# Fitting a minibinder to a kinase surface

The surface this binder covers belongs to a eukaryotic protein kinase domain-containing protein. It is mostly helical, with a patch of leucine, valine and methionine side chains bordered by loops and charged residues. The binder is a helical miniprotein of 67 residues.

Target sequence: MYISIFNICFGYRAPEVLLHSTTYNSPIDIWAVGCIMAELYTFRPLFPGKSEIDEIFKICSVIGSPEKDDWPEGYQLAAAMNFKFPNFSRTSLSVLIPNASQEAVILMEDMLQWNPIKRPTAQQSLRMLLNKESRIQFR

Starting binder: DLVEEIERLVEEIAEEGGAPSPRGFVILLKAVIEAELAIRNGEDEREALRRVLEIAREILEALRRRR

This is the structural model for those sequences.
């Protein structure tokens, strides 16, 4: 069983953890970094939930609900606990964080994908951030 | 150049931890994001990047002790 670096409140917990996956892995920490990055811009938690179910609703309301074709395993996890995703449209983080550069929004949105397989690795993200031209545009 | 040294340490961390080596890289990723935002907010770039370098060195040292 993977043990997260970030043992923190509901607000940093990845969706697969909230949905009781037994096979989650290191992408849960990429999700947490995405939450922290957004919080560094706004000085407020991105997903301030008070319970596991409330947290899932908060995530849906901010980034939009997952599509079944994009995360079929997540829908299976939800069904196993008799949970149905609410119907929220996708909203870009650029609306919530207008002072973030386009590159920063792209990185946060990549890290905050519902499907853990689609999130970047930390090494991939580091390579992008340490590139000279990307650093200038990121800021 | 501090960025080049940080990149070199990332390569060394990858070699010591094997791929994937998620814990050290996640800690370092967070540190780089924090440094970039601090620089954007007016902190001296050299000072911010030195903090990242120190973290990278600590990660590498910890991995080498793990052997």
């Amino acid at each position: 069983m993977y043990i997260s670096i970030f043992n923190i409140c509901f607000g940093y917990r990845a969706p697969e953890v909230l949905l009781h996956s037994t096979t989650y892995n290191s992408p849960i920490d990429i999700w947490a970094v995405g939450c922290i990055m957004a919080e560094l811009y706004t000085f407020r938690p991105l997903f301030p939930g008070k319970s596991e179910i409330d947290e899932i609703f908060k995530i849906c309301s901010v980034i939009g609900s997952p599509e079944k074709d994009d995360w079929p395993e997540g829908y299976q996890l939800a069904a196993a606990m008799n949970f149905k995703f609410p119907n929220f449209s996708r909203t870009s983080l650029s609306v919530l964080i207008p002072n973030a550069s386009q590159e920063a929004v792209i990185l946060m949105e990549d890290m905050l994908q519902w499907n853990p397989i689609k999130r970047p690795t930390a090494q991939q993200s580091l390579r992008m951030l340490l590139n000279k031209e990307s650093r200038i545009q990121f800021r | 150049d501090l960025v080049e040294e940080i990149e070199r340490l990332v390569e060394e961390i990858a070699e010591e931890g094997g791929a994937p080596s998620p814990r050290g890289f996640v800690i370092l990723l967070k540190a780089v994001i924090e440094a970039e935002l601090a620089i954007r907010n007016g902190e001296d770039e050299r000072e911010a990047l030195r903090r990242v370098l120190e973290i990278a060195r600590e990660i590498l040292e910890a991995l080498r002790r793990r052997r």

All structures here are computed, and every verdict on binding is a prediction from the modeled interface, not a measurement. Each mutant is made from, and compared with, the best design so far, called the incumbent. Residues belong to the binder unless marked as the target's.

## 1. What do E11D, P22Y and L37V do to the starting design?

Result: The mutant scores above the start and becomes the incumbent. Positions 11 and 22 previously had no lasting contacts. Now D11, in helix 1, forms a salt bridge with target R127, while Y22, in helix 2, lies against target S26 and hydrogen-bonds to its backbone. V37 keeps leucine's contacts with target L40 and Y41. The new polar interactions may explain the gain, though no mutation is isolated.

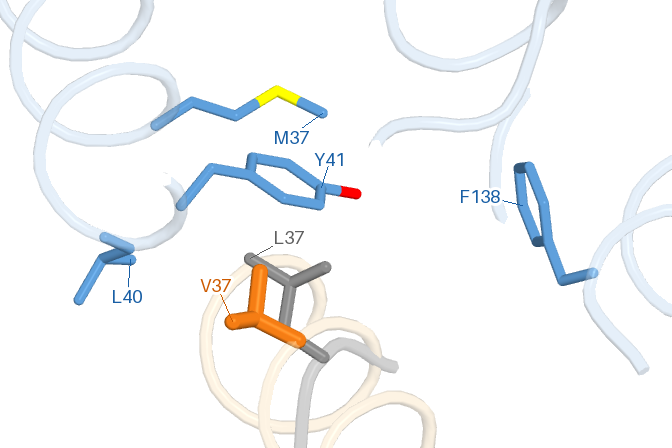
L37V beside target M37, L40, Y41 and F138, with the old side chain gray, the new one orange and target residues blue. Dashes in these pictures mark polar contacts in a single prediction; the text goes by what most predictions agree on, which may be fewer bonds.

## 2. How do E7L and F25L fare?

Result: The pair is predicted to improve binding and is carried forward. E7 rested on target L130, and leucine reaches target R127 too. In helix 2, L25 keeps the ring's contact with target L126 but gives up target A122 and Q123. V10 and V32 gain contacts with target L126 and L130 respectively, suggesting that the helices settle more snugly onto these leucines.

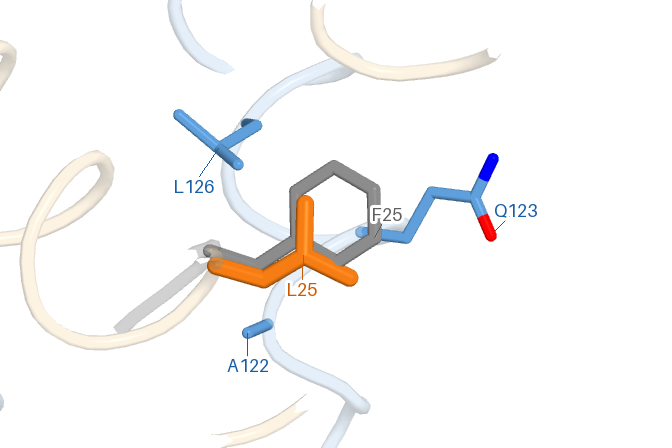
F25L with target A122, Q123 and L126.

## 3. What follows from V32A, E34R and R40A?

Result: They are predicted to be tolerated, and the incumbent stays. A32 only grazes target L126, L129 and L130, which valine pressed against, and A40 loses arginine's hydrogen bond to the backbone of target N99. Position 34 hardly reaches target L40 either way. The contacts do not explain why these losses cost so little.

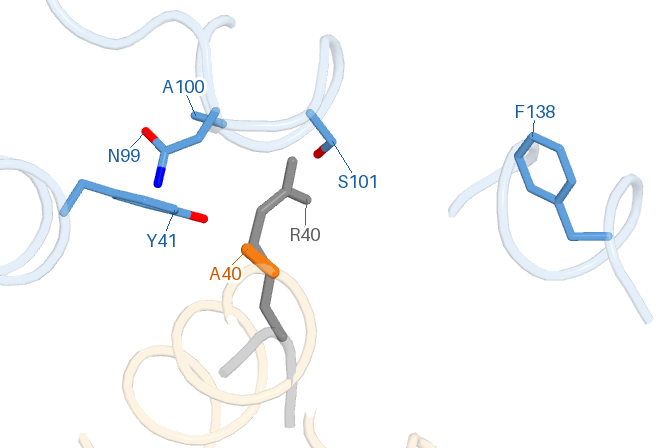
R40A near target Y41, N99 and F138.

## 4. How does a mutant with L28V, V32L and E34R compare?

Result: It scores about level with the incumbent and is not kept. The smaller V28 still meets target L126, the larger L32 still meets target L126, L129 and L130, and R34 now leans on target L40. This leucine patch appears to accept aliphatic partners of somewhat different sizes.

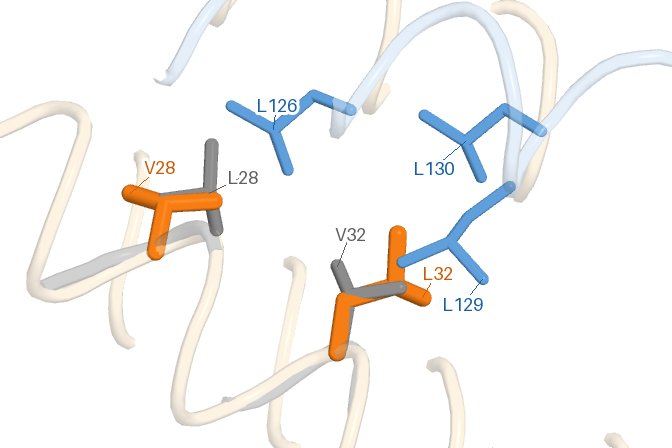
V32L and L28V with target L126, L129 and L130.

## 5. What happens with D1N, L29I and E45H?

Result: The mutant is far less likely to bind, by the model, and is dropped. L29 sat among target V33, A122, S125 and L126, whereas I29 meets target L129 in a shifted pose. Salt bridges also vanish, from D1 to target K132 and from E45, in helix 3, to target R135 and R139. Isoleucine branches closer to the backbone and may fit leucine's niche poorly, but the mutations cannot be separated here.

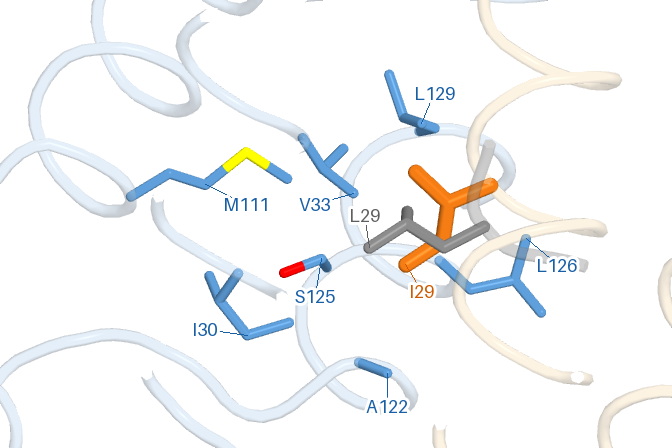
L29I among target V33, A122, S125, L126 and L129.

## 6. What is the effect of D1E, V3N and L28M?

Result: Predicted binding is essentially unchanged, so the incumbent remains. E1 loses the salt bridge to target K132, suggesting that this link is dispensable. N3 trades valine's packing against target L130 for a hydrogen bond to its backbone, and still touches target R135. Methionine, also nonpolar, takes over the contact of L28 with target L126.

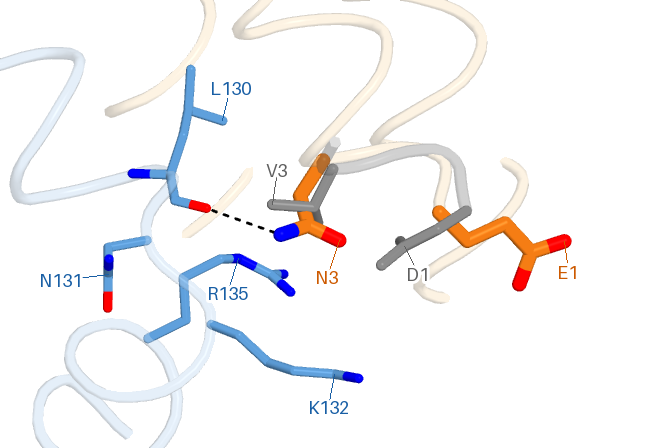
V3N and D1E near target L130, K132 and R135.

## 7. Where do V26I and N41R leave the design?

Result: Both are predicted to be tolerated, but neither is adopted. I26 adds target A122 to valine's contacts with target I5, F6 and D29. Unlike asparagine, R41 reaches target F43 and hydrogen-bonds to the backbone of target L40. Losses elsewhere, including the bond from R23 to the backbone of target I3, may offset these additions.

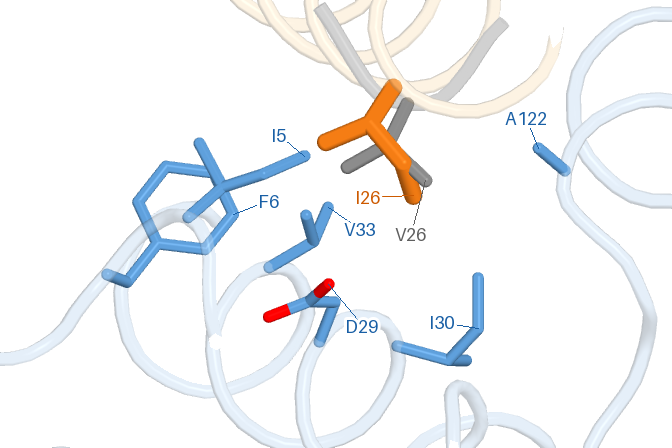
V26I with target I5, F6, D29 and A122.

## 8. What if V26I is paired with L7E?

Result: The mutant scores on a par with the incumbent, which stays. I26 extends to target I30 and A122, while the restored E7 keeps target L130 but lets go of target R127. This hints that F25L mattered more than E7L in mutant 2, although I26 could be masking a loss.

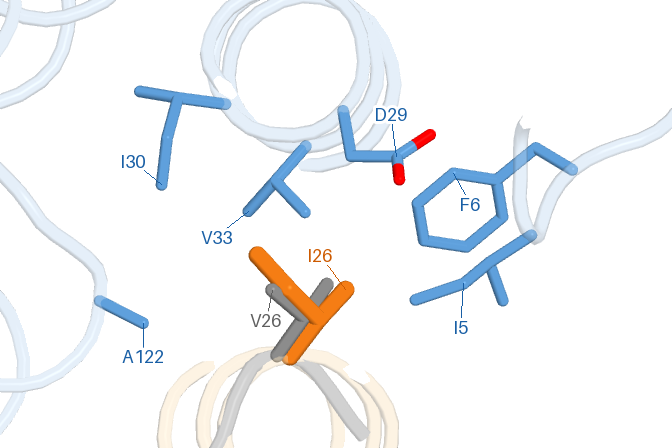
V26I beside target I5, D29, I30 and A122.

## 9. What do R23K, L25P and V26L bring?

Result: The set is predicted to be severely damaging and is discarded. K23 preserves arginine's contacts and adds a hydrogen bond to target Y2. P25 touches target Q123 instead of L126, and L26 leaves target I5 and F6 for I30 and A122. Proline is a plausible culprit, since it lacks a backbone amide hydrogen and may distort helix 2, but the retreat from the target's loop could also count.

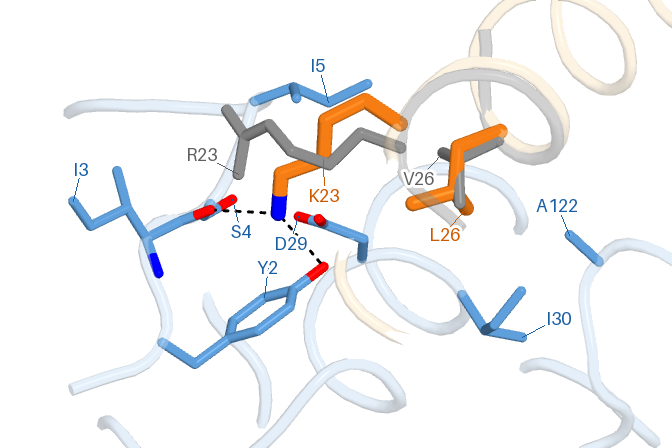
V26L and R23K with target Y2, I3, I5, D29 and I30.

## 10. How does the design respond to L25F, K30R and E36W?

Result: It scores below the incumbent and is set aside. F25 meets target A122 and Q123 in place of L126, and R30 exchanges target I36 for I5. W36 gives up a salt bridge to target R135 while spreading across target L129, R135, I136 and F138. V26 loses target F6 and I33 loses target M37, so the combined bulk may disturb neighboring packing.

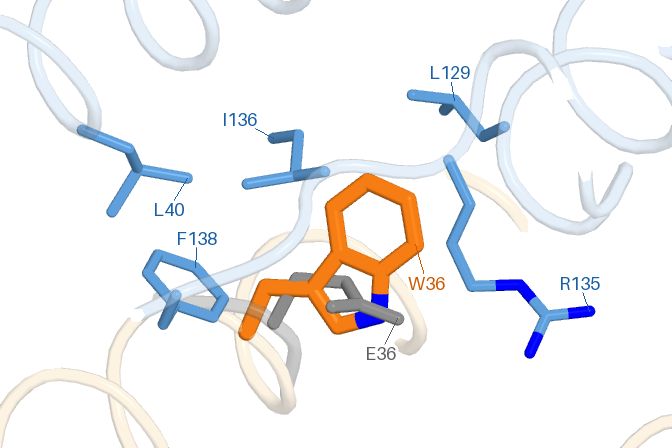
E36W with target L129, R135, I136 and F138, the old binder overlaid on the new pose.

## 11. What comes of R40H and E45Y?

Result: The mutant is about as likely to bind, by the model, and the incumbent holds. H40 retains the hydrogen bond to the backbone of target N99 and adds contact with target Y41. Y45 loses the salt bridges to target R135 and R139. Such pairs compete with water and may contribute little, making E45H a less likely cause of the drop in mutant 5.

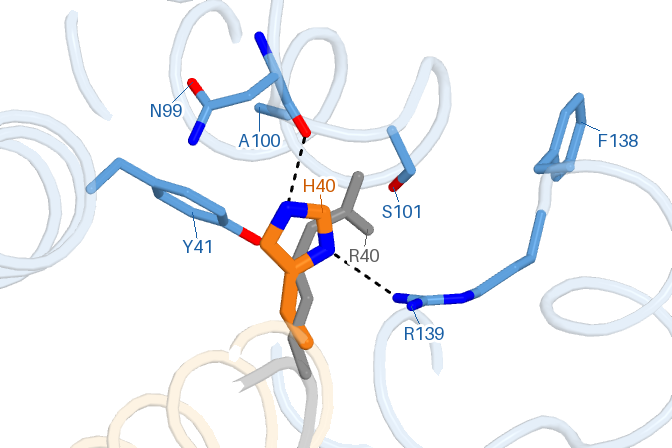
R40H beside target Y41, N99 and R139.

## 12. How do A14V, I33L and L49V turn out?

Result: Together they are predicted to impair binding and are not retained. V14 rests on target Q123, which alanine only brushed, and V49 loses a faint contact with target R135. L33 has the same partners as isoleucine, target M37 and L129, though nearby V37 loses target Y41. Shape at position 33 may matter, but the contacts give no clear cause.

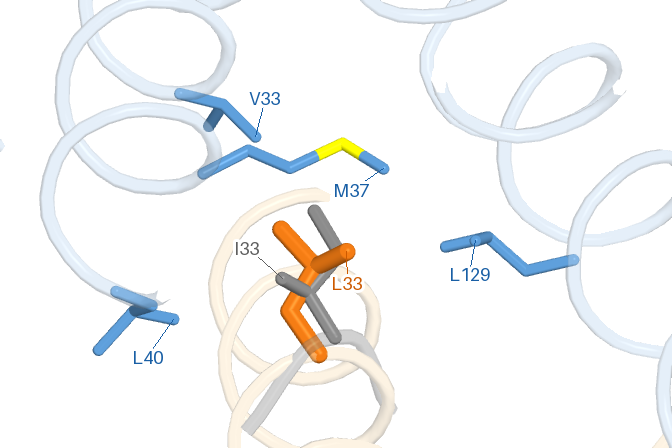
I33L among target V33, M37, L40 and L129.

## 13. What happens with R23M, L29W and E45Q?

Result: The mutant scores far below the incumbent and is rejected. It cannot be placed reliably on the target, so its contacts are unknown. Tryptophan may be too large for the niche that L29 fills between target V33, A122, S125 and L126. The other mutations remove charged groups, from R23 beside target I3 and from E45 beside target R135 and R139.

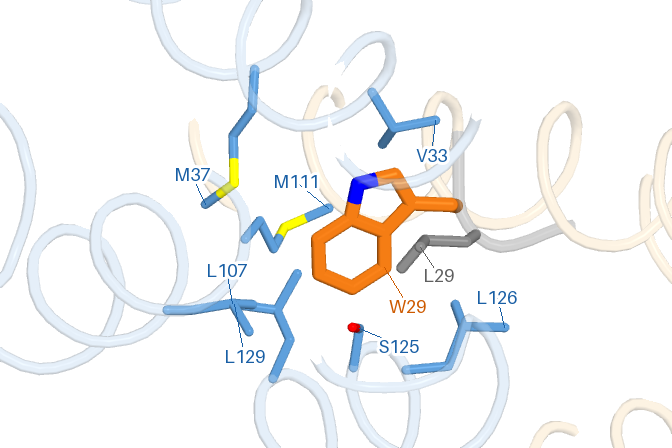
L29W with target V33, M37, S125, L126 and L129.

## 14. What do Y22L and I33G do?

Result: They are predicted to impair binding greatly, and the incumbent stays. L22 still lies against target S26, but G33 scarcely reaches target M37 and L129, which isoleucine covered. Glycine removes a nonpolar side chain and tends to loosen helices, making it the likelier cause.

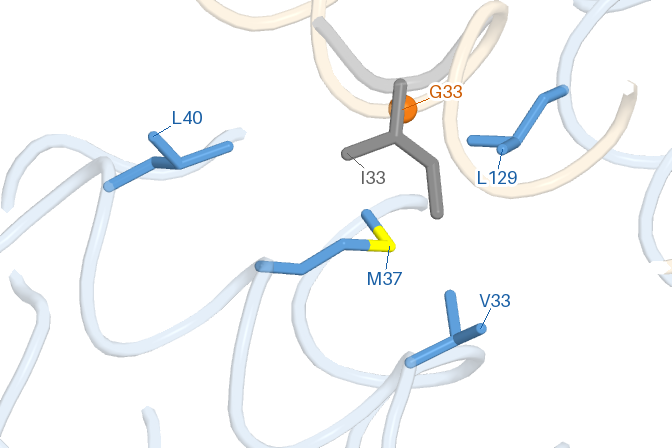
I33G beside target V33, M37, L40 and L129.

## 15. How do Y22D, E36F and V37K compare?

Result: The combination is predicted to be advantageous and becomes the incumbent. F36 exchanges the salt bridge with target R135 for nonpolar contact with target L129 and F138. D22 releases target S26, and K37 keeps target L40 but not Y41. Elsewhere, I27 gains contact with target I5, and K30 hydrogen-bonds to that residue's backbone. Phenylalanine plausibly suits its nonpolar neighbors, but cannot take sole credit. Tryptophan reached them too in mutant 10, where its greater size or its companion mutations may have outweighed any benefit.

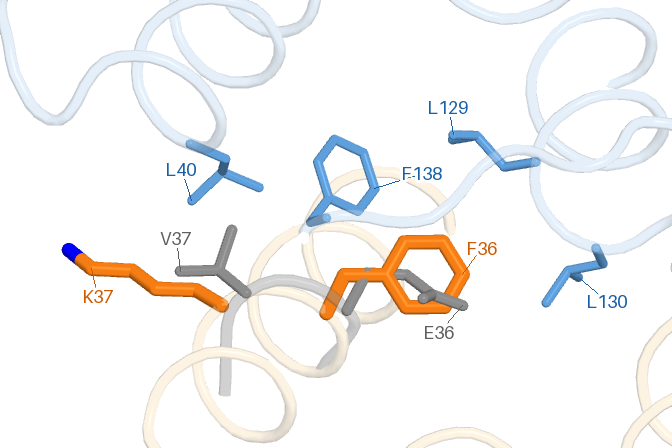
E36F and V37K with target L40, L129 and F138, the old binder overlaid on the new pose.

## 16. What follows from L28W, L29H and R40V?

Result: The mutant is much less likely to bind, by the model, and is dropped. No dependable arrangement of the complex emerges. In the incumbent, L28 touches target L126, and R40 now lies along target L40, F43 and F138, a span valine probably cannot cover. Histidine would bring a polar ring into the largely nonpolar niche of L29, and W28 could add crowding.

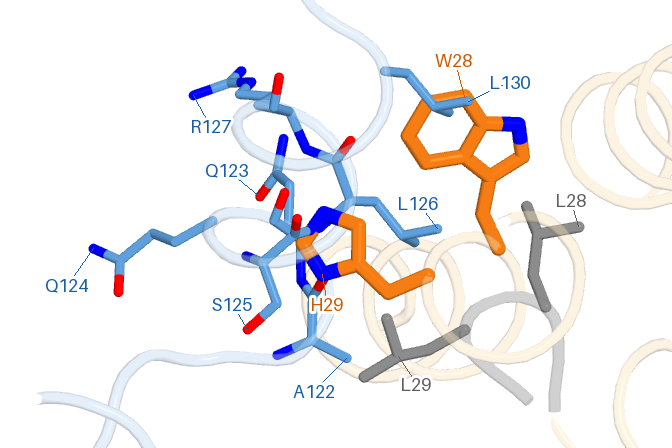
L29H and L28W near target A122, S125 and L126, the mutant overlaid on the earlier design's pose.

## 17. What is the effect of D1G, V26I and E54R?

Result: They are predicted to be tolerated, without displacing the incumbent. G1 loses the salt bridge to target K132, and position 54, in helix 3, has no lasting contact before or after. I26 keeps target I5 and D29 and adds target S26, I30 and A122. Again, its wider reach comes with no net gain.

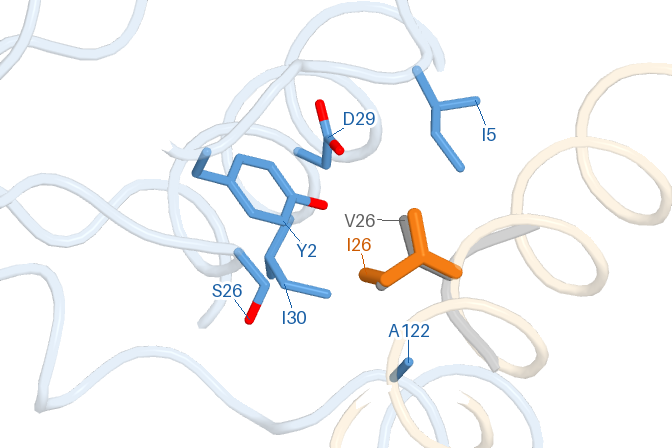
V26I with target I5, S26, D29, I30 and A122.

## 18. How does a mutant with L7Y, D11E and L29V fare?

Result: It scores far below the incumbent and is not kept. Y7 retains leucine's partners and adds a hydrogen bond to target R127. E11, despite having the same charge, loses aspartate's salt bridge to target R127 and hydrogen bond to target Q123. V29 touches the same residues as leucine but may fill the space less well. The change at 11, at 29 or at both could explain the fall.

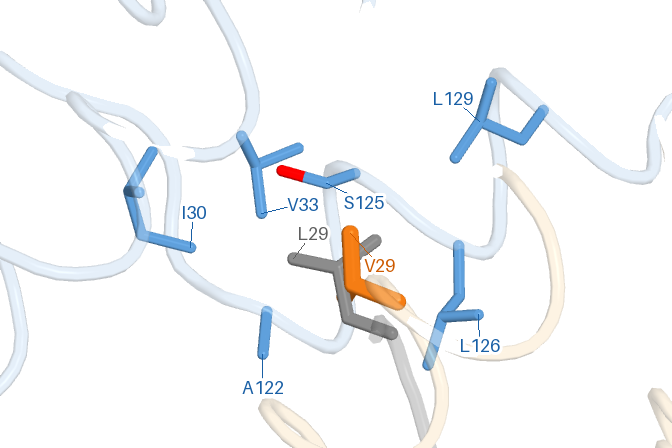
L29V among target V33, A122, S125 and L126.

## Which design comes out best?

Mutant 15 is the best overall and scores far above the start. It carries E7L, E11D, P22D, F25L, E36F and L37K, accumulated through mutants 1, 2 and 15, and its interface is predicted with confidence.

Final binder: DLVEEILRLVDEIAEEGGAPSDRGLVILLKAVIEAFKAIRNGEDEREALRRVLEIAREILEALRRRR

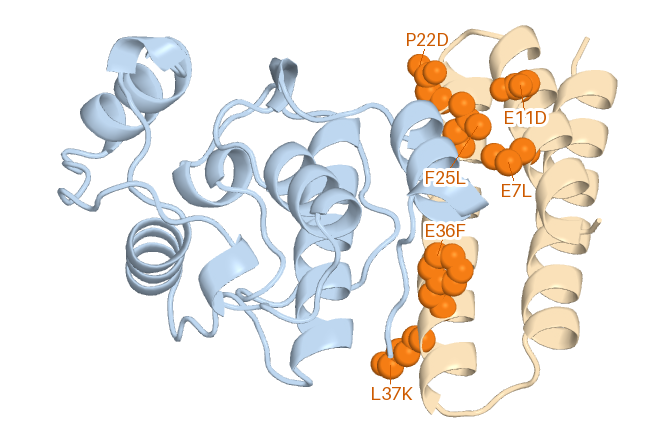
The final complex, with the target pale blue, the binder pale orange and side chains that differ from the start as orange spheres.

## What does this target want from a binder?

The predictions favor a closely fitted nonpolar face on helix 2. At its center are leucine at 29, against target V33, A122, S125 and L126, and isoleucine at 33, against target V33, I36 and L40. Every mutant altering either position scores lower, although each carries other mutations too. Positions 28 and 32 accept various nonpolar side chains against the target's leucines. Leucine at 25 and phenylalanine at 36, the latter facing target L129 and F138, each belong to a favored combination.

Around this core, the predictions favor aspartate at 11 for target Q123 and R127, and valine or isoleucine at 26 beside target I5. The long, basic R23 and K30 hydrogen-bond to the backbone of the target's loop. Salt bridges from positions 1 and 45 appear optional, and extra contacts alone do not ensure better predicted binding.

The changes to avoid, judging by the combinations tried, are replacing L29 or I33, even with similar residues, putting proline at 25 or glycine at 33, and enlarging several side chains on helix 2 in the manner of L25F, K30R and E36W.